# Reshaping a nanobody against a heptose adenylyltransferase

Our target is D-glycero-beta-D-manno-heptose 1-phosphate adenylyltransferase from Halanaerobium: MTAKIMQLDELKAQAKKDKAESELLVFTNGCFDILHVGHIRYLKKAAALGDKLILAVNSDSSVKSLKGEMRPFVPESERLEMLAALEMVDYLVSFAEIDATKLIREIEPQIYVKGGDYRIEDLPEAETVYNYGGKIVLVTEVKGKSTTNLIQKIKQSKNEK

Our starting binder is a nanobody of 122 residues: QVQLQESGGGLVQAGGSLRLSCAASGTISSDDDMGWYRQAPGKEREFVATIDYAGSTFYADSVKGRFTISRDNAKNTVYLQMNSLKPEDTAVYYCAVLTIRRVGGRYEFGYWGQGTQVTVSS

A model of the two together, with the target as the first chain:
Amino acid sequence: MTAKIMQLDELKAQAKKDKAESELLVFTNGCFDILHVGHIRYLKKAAALGDKLILAVNSDSSVKSLKGEMRPFVPESERLEMLAALEMVDYLVSFAEIDATKLIREIEPQIYVKGGDYRIEDLPEAETVYNYGGKIVLVTEVKGKSTTNLIQKIKQSKNEK
Amino acid sequence: QVQLQESGGGLVQAGGSLRLSCAASGTISSDDDMGWYRQAPGKEREFVATIDYAGSTFYADSVKGRFTISRDNAKNTVYLQMNSLKPEDTAVYYCAVLTIRRVGGRYEFGYWGQGTQVTVSS
């Protein structure tokens, strides 16, 4: 396990220390199944909002609950290893819940980031963020750069043999 | 700098209504939401409602369906219409601009008004 990949208790302690040292913590979550340039651009925008970026990654079981039994294509441990290699990601944690509300409540990051295709009223995490005085930022996604689009391109190229 | 002034608080019977107003002086970024928070005696400040520059709203579950937030961007003013008031709504209500500021080497949440008292009697 790399130094960036943490258990929740480790991350809570690190976040408390960072806040005491006047670090602005940015938190985002997602599946990150098949990594693509849209993920990179998104994470760079999120990281630019503060000093440290926390990335919470859905466990394999959480992804199956959200996206069906055929997902994820990339196991949790490999997704975490790949994301740990990204320069803009400072801390990684995985979670089994269907949303990040528990993690956010425990960590209280100052900035919570989701993609611009979300509406705040549809975020289960939103009230929790607002209750501790955090800010929610919706960032623009890169259209056409998704795991689903990559899967479709792969399927199309095989069918055109 | 942003300064916030609340008005419209007071004493009201349970089941009644009040409308709070908050006027902001200074420049508010279109990226920053405005909102209402409240603090009852002996409790921590809690979230009530937010509204973004475009008019999209979000409410705490405890007030959903009873309270309505609105804003007038031309006047830099946010309102909270409070209907079907209950004694547990008794609190000091604070207007906020939801931004993160660095003050004295620390991050602080928002600009805040002085608060207005709402008391709901049974």
């Amino acid at each position: 396990m790399t130094a960036k990949i943490m258990q929740l208790d480790e991350l809570k302690a690190q976040a408390k220390k960072d806040k005491a040292e006047s670090e602005l913590l940015v938190f985002t979550n997602g599946c990150f199944d098949i990594l693509h340039v849209g993920h990179i651009r998104y994470l760079k925008k999120a990281a630019a909002l503060g000093d440290k970026l926390i990335l919470a990654v859905n466990s394999d079981s959480s992804v199956k609950s959200l996206k069906g039994e055929m997902r994820p294509f990339v196991p949790e441990s490999e997704r975490l290893e790949m994301l740990a290699a990204l320069e803009m990601v400072d801390y990684l944690v995985s979670f089994a819940e269907i949303d990040a509300t528990k993690l956010i409540r425990e960590i209280e990051p100052q900035i919570y980031v989701k993609g611009g295709d979300y509406r705040i009223e549809d975020l289960p995490e939103a009230e929790t963020v607002y209750n501790y005085g955090g800010k929610i930022v919706l960032v623009t996604e890169v259209k056409g750069k998704s795991t689903t689009n990559l899967i479709q391109k792969i399927k199309q190229s095989k069918n055109e043999k | 700098q942003v300064q916030l002034q609340e008005s419209g608080g007071g004493l009201v019977q349970a089941g009644g209504s009040l409308r709070l107003s908050c006027a902001a002086s200074g420049t508010i970024s279109s990226d920053d939401d405005m909102g209402w928070y409240r603090q009852a005696p002996g409790k921590e400040r809690e979230f009530v409602a937010t509204i973004d520059y475009a008019g999209s709203t979000f409410y705490a579950d405890s007030v959903k369906g009873r309270f309505t937030i609105s804003r007038d961007n031309a006047k830099n003013t946010v309102y909270l219409q409070m209907n079907s008031l209950k004694p547990e709504d008794t609190a000091v209500y604070y207007c906020a601009v939801l931004t993160i500021r660095r003050v004295g080497g620390r991050y602080e949440f928002g600009y805040w008004g002085q608060g207005t008292q709402v008391t709901v009697s049974s």

Numbering runs sequentially along each chain, with no antibody scheme. The site on the target includes a helical patch from I120 to N131, the strand residues L24, I111 and K135, and loops carrying S22, D51, Q110 and G133. The nanobody meets the helical patch with its framework and CDR2, while CDR1 and CDR3 reach the strands and loops.

Every binding verdict here comes from a predicted interface, so structures and outcomes alike are computed, not measured. Each step makes replacements in the best design so far, which we call the template.

## 1. G105H

We begin in CDR3 with G105H, where glycine makes a backbone hydrogen bond to the target's S22. In this variant, the predicted interaction is preserved, and the template stays. Histidine makes the same bond, probably because a backbone contact asks little of the side chain.

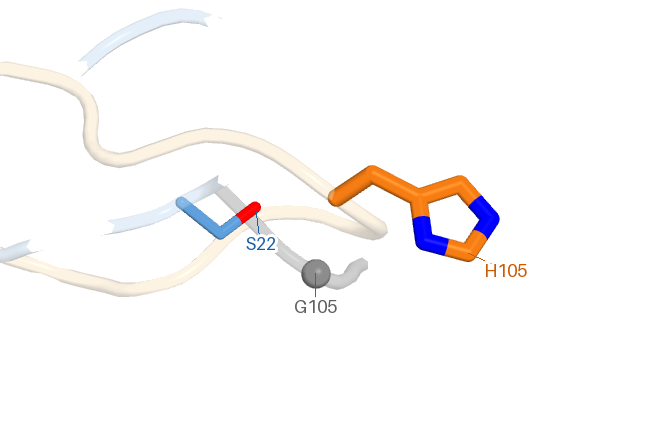
G105H beside target S22, with the old side chain gray, the new one orange and target residues blue. The close-ups each come from a single predicted structure, whose polar contacts are dashed; a bond that most other predictions lack is treated as absent in the text.

## 2. D32N

D32N replaces a CDR1 aspartate that forms a salt bridge with the target's K135. After this replacement, the binder is predicted to hold on more loosely than the template does. The variant cannot be placed reliably, but asparagine keeps roughly the shape without the charge, so the missing attraction is a likely cause.

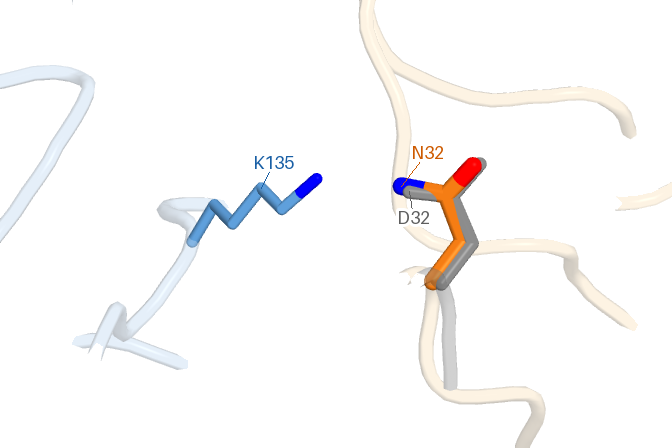
D32N near target K135, with the variant laid onto the template's pose.

## 3. G110I

G110I replaces a CDR3 glycine with no lasting target contact. The binder outperforms the template in the prediction, so we carry G110I forward.

Isoleucine only grazes the target's G133, but other contacts shift. The salt bridge to the target's K135 passes from binder D32 to D33, and binder D31 adds a backbone hydrogen bond to that lysine. Binder F109 gains target L24, while binder I100 loses target Q110. A branched residue may restrict the loop and so reseat its neighbours.

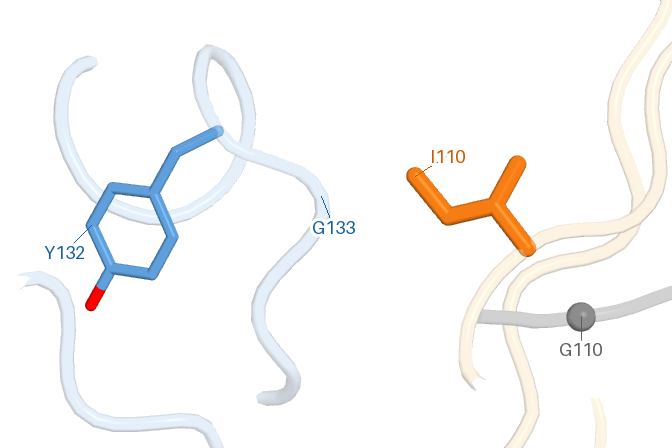
G110I beside target Y132 and G133.

## 4. I100V

I100V shortens a CDR3 side chain lying against the target's L24, I111 and K135. The modelled interaction is preserved, and we keep the template. Valine loses the lysine but still reaches the two hydrophobic residues, which appears to be enough.

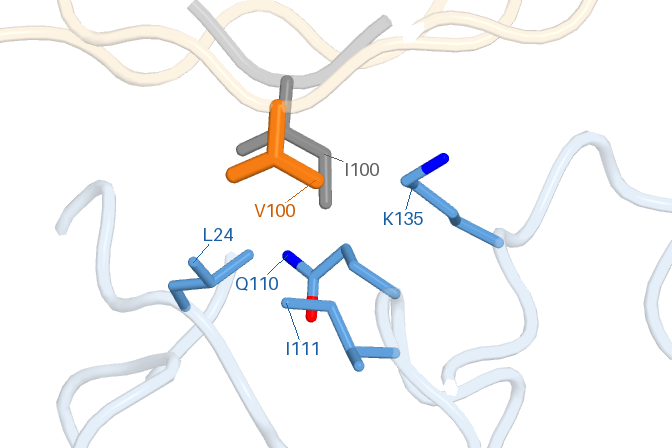
I100V among target L24, Q110, I111 and K135.

## 5. F58A and I110L

Now we have two replacements, F58A and I110L. In CDR2, F58 rests against the target's I120, E121, A126, E127 and Y130, while the binder's I110 grazes target G133. The variant is predicted to hold on far more loosely than the template, and it has no dependable pose. Stripping a large ring from the helical patch is the likelier cause, although we cannot separate the two replacements.

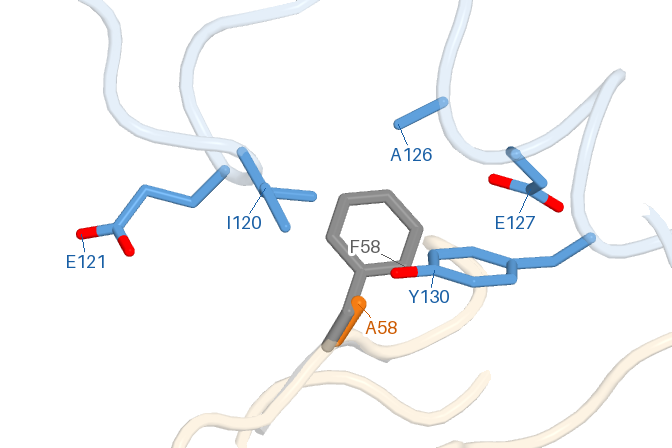
F58A laid onto the template's pose, with target I120, E121, A126, E127 and Y130.

## 6. Y107G

Y107G removes a CDR3 ring that leans on the target's L24. In the prediction, this binder underperforms the template. Glycine makes only glancing contact with the target's S22 and Q110. It probably leaves the leucine uncovered, and it may also loosen the loop.

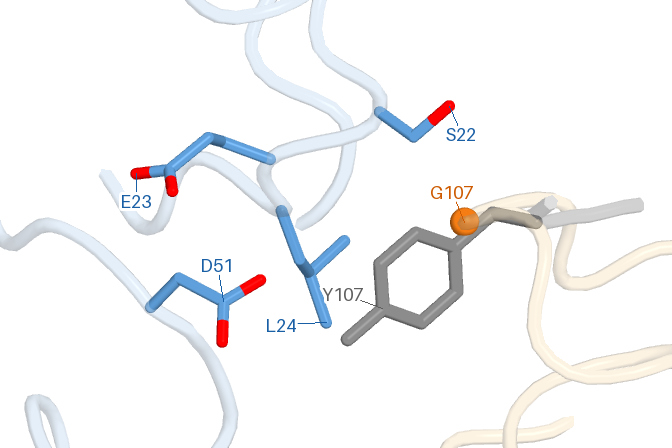
Y107G beside target S22, E23, L24 and D51.

## 7. R106S and F109Y

R106S and F109Y both fall in CDR3, where the arginine brushes the target's S22 and the phenylalanine sits against its L24 and Q110. The computed interaction is preserved, so the template stands. Serine makes no steady contact, tyrosine keeps only Q110, and the binder's Y107 gains target D51. Small losses and gains may cancel here.

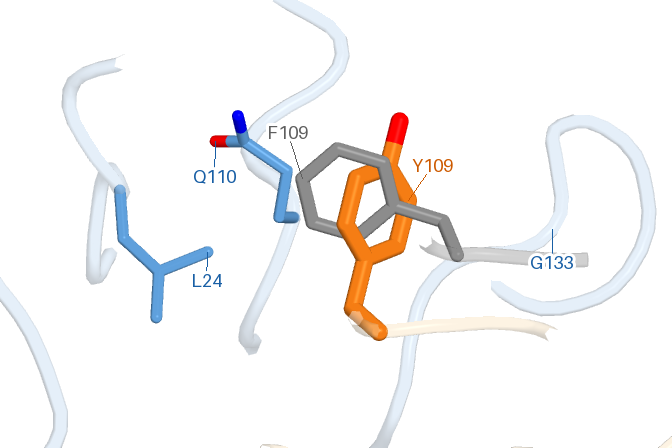
F109Y beside target L24, Q110 and G133.

## 8. D33I and I100D

D33I replaces the salt-bridge partner of the target's K135, and I100D replaces the side chain against its L24, I111 and K135. With both, the binder is expected to hold on far more loosely than the template. No reliable pose emerges. Losing the charge pair could be costly, as could pressing a carboxylate against hydrophobic residues, and this step cannot tell us which matters more.

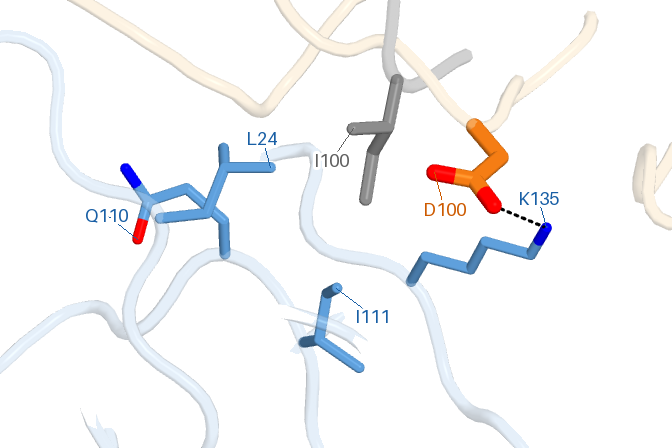
I100D among target L24, Q110, I111 and K135.

## 9. Y107W

Y107W enlarges the ring that leans on the target's L24. This binder is predicted to outperform the template and takes its place. Tryptophan keeps the leucine contact and adds a hydrogen bond to the backbone of the target's S22. A broad ring with a hydrogen-bond donor seems to suit this mix of greasy and polar surface.

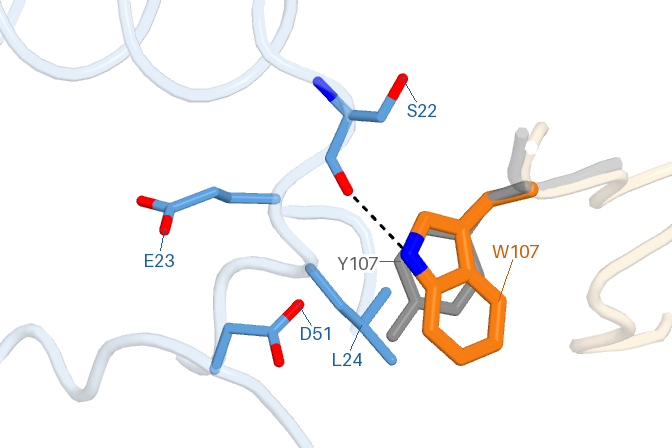
Y107W beside target S22, E23, L24 and D51.

## 10. L98S

L98S replaces a CDR3 leucine in light contact with the target's Y130, G134 and K135. The predicted interaction is preserved, and leucine stays in the template. Serine still skims G134 and K135, suggesting that the larger side chain contributes little at this stage.

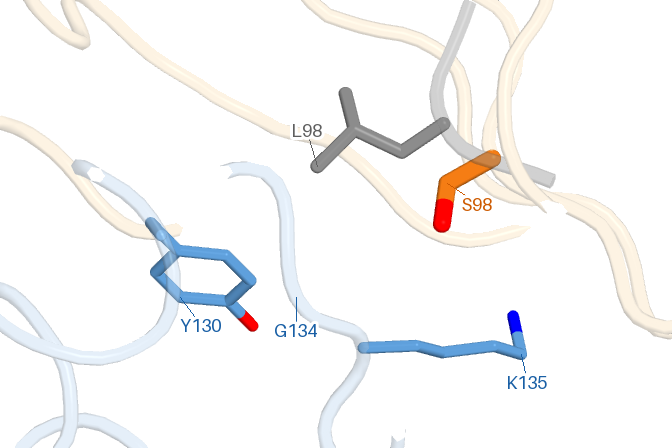
L98S near target Y130, G134 and K135.

## 11. W107L

W107L replaces the tryptophan that covers the target's L24 and bonds to its S22 backbone. The modelled binder holds on more loosely than the template does. Leucine still meets L24 but loses the hydrogen bond. The binder's R102 now bonds to that backbone, while its F109 loses target L24. Hydrophobic character alone apparently cannot stand in for the ring.

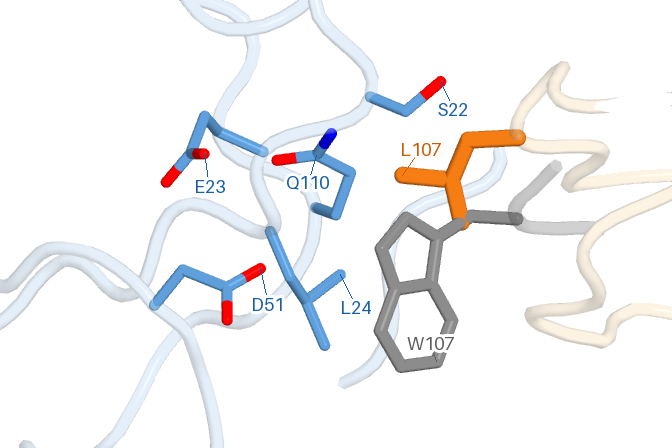
W107L among target S22, E23, L24, D51 and Q110.

## 12. S29F and F109T

S29F changes a CDR1 serine with no steady target contact, and F109T changes the ring against the target's L24 and Q110. The binder outperforms the template in the prediction, so we carry both forward.

F29 finds no steady contact either, and T109 only skims the old ring's partners. The gains lie elsewhere: binder L98 settles against target K135, and binder W107 against target G50 and D51. A smaller residue at 109 may let CDR3 sit closer, but neither replacement can take the credit alone.

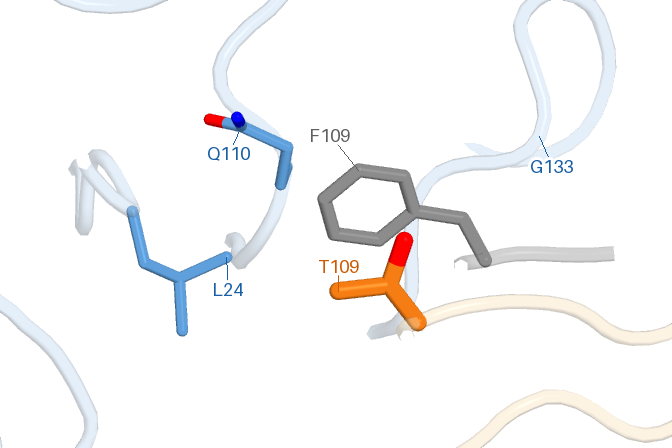
F109T beside target L24, Q110 and G133.

## 13. L98F

L98F replaces the leucine that now rests on the target's Y130 and K135. In this variant, the predicted interaction is weakened. Phenylalanine keeps both partners and adds the target's G133 and G134, yet binder W107 loses target G50. Extra bulk may nudge the rest of the loop out of place, so more local contact need not mean a better interface.

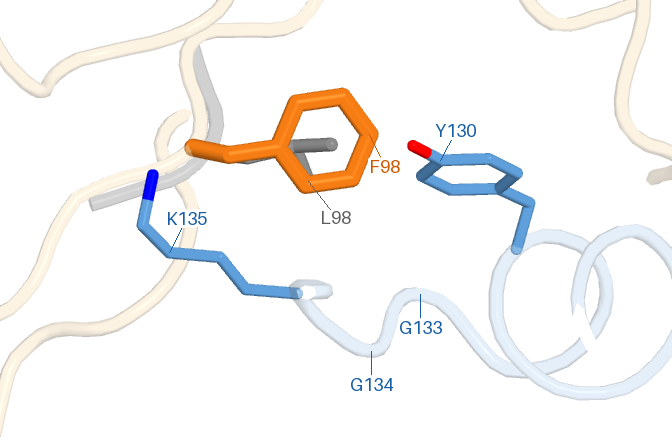
L98F among target Y130, G133, G134 and K135.

## 14. I110V

I110V trims the side chain that grazes the target's G133. The binder is predicted to hold on about as tightly as the template, which we keep. Valine grazes the same glycine, though binder L98 loses its packing against target K135. Valine and isoleucine both branch next to the backbone, so they may shape the loop similarly.

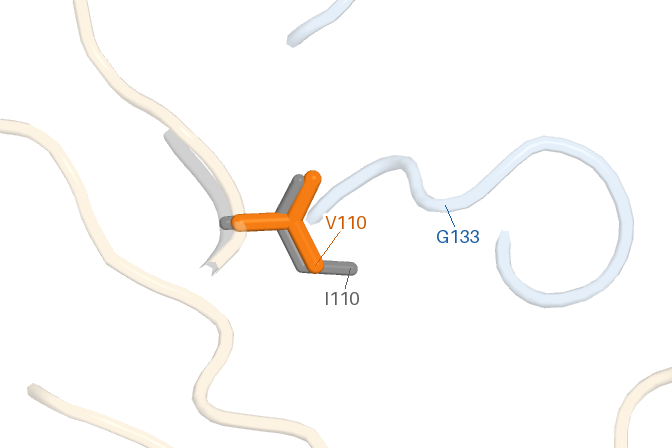
I110V beside target G133.

## 15. W107Q

W107Q replaces a ring that now spans the target's L24, G50 and D51 and hydrogen-bonds to D51. The computed binder underperforms the template. Glutamine merely brushes the target's S22, E23, L24 and Q110, and binder L98 slips from target K135. Glutamine can donate hydrogen bonds too, so the missing ingredient is probably the broad aromatic face.

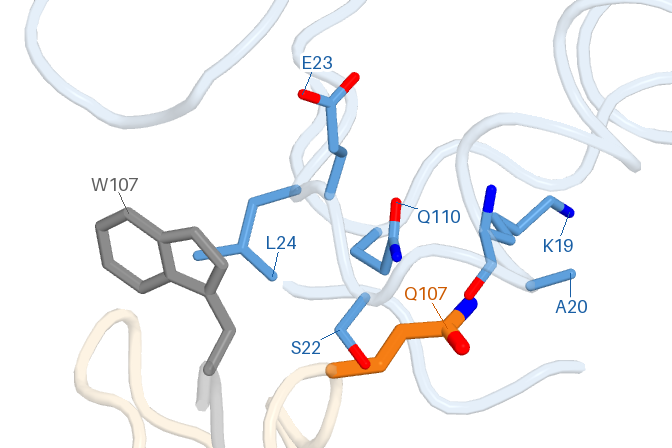
W107Q near target S22, E23, L24 and Q110, with the old binder laid onto the new pose.

## 16. D32N and D33T

D32N and D33T neutralize two CDR1 aspartates, the first just reaching the target's K135 and the second forming a salt bridge with it. The predicted interaction is weakened. N32 keeps its light touch, T33 has no steady contact, and binder L98 loses its packing on the lysine. The broken bridge is the likeliest explanation, although the two replacements are not separated on this template.

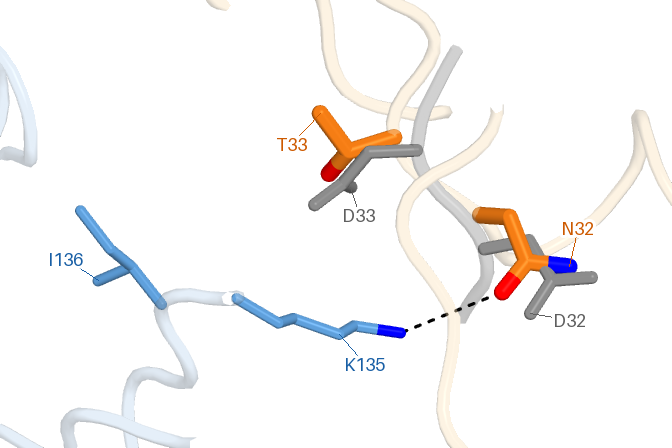
D32N and D33T near target K135 and I136.

## What this target wants

The best design comes from step 12 and carries S29F, Y107W, F109T and G110I: QVQLQESGGGLVQAGGSLRLSCAASGTIFSDDDMGWYRQAPGKEREFVATIDYAGSTFYADSVKGRFTISRDNAKNTVYLQMNSLKPEDTAVYYCAVLTIRRVGGRWETIYWGQGTQVTVSS

It is predicted to bind far better than the starting design, and its interface is modelled with confidence.

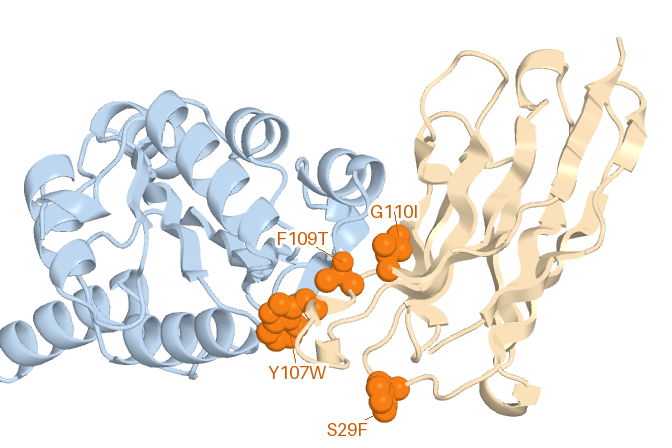
The whole final complex, with the target pale blue, the binder pale orange and side chains that differ from the start as orange spheres.

The predictions favor aromatic cover for the helical patch. The binder's Y37, F47 and F58, together with T50, gather around the target's Y130. Of these, only F58 is ever replaced, and never alone, so this advice rests largely on the modelled contacts.

They also favor an acidic CDR1 residue within reach of the target's K135, a role that D33 fills in the best design. In CDR3, position 107 does best with tryptophan, followed by tyrosine, and position 100 accepts either isoleucine or valine against the strands. Those same two residues suit position 110, apparently by shaping the loop. Position 98 tolerates leucine or serine, and position 109 needs no ring, at least alongside S29F.

The predictions argue against neutralizing the lysine's partner, giving up the ring at 107 or crowding position 98 with phenylalanine. Alanine at 58 and aspartate at 100 also look risky, though we see each only in a paired replacement.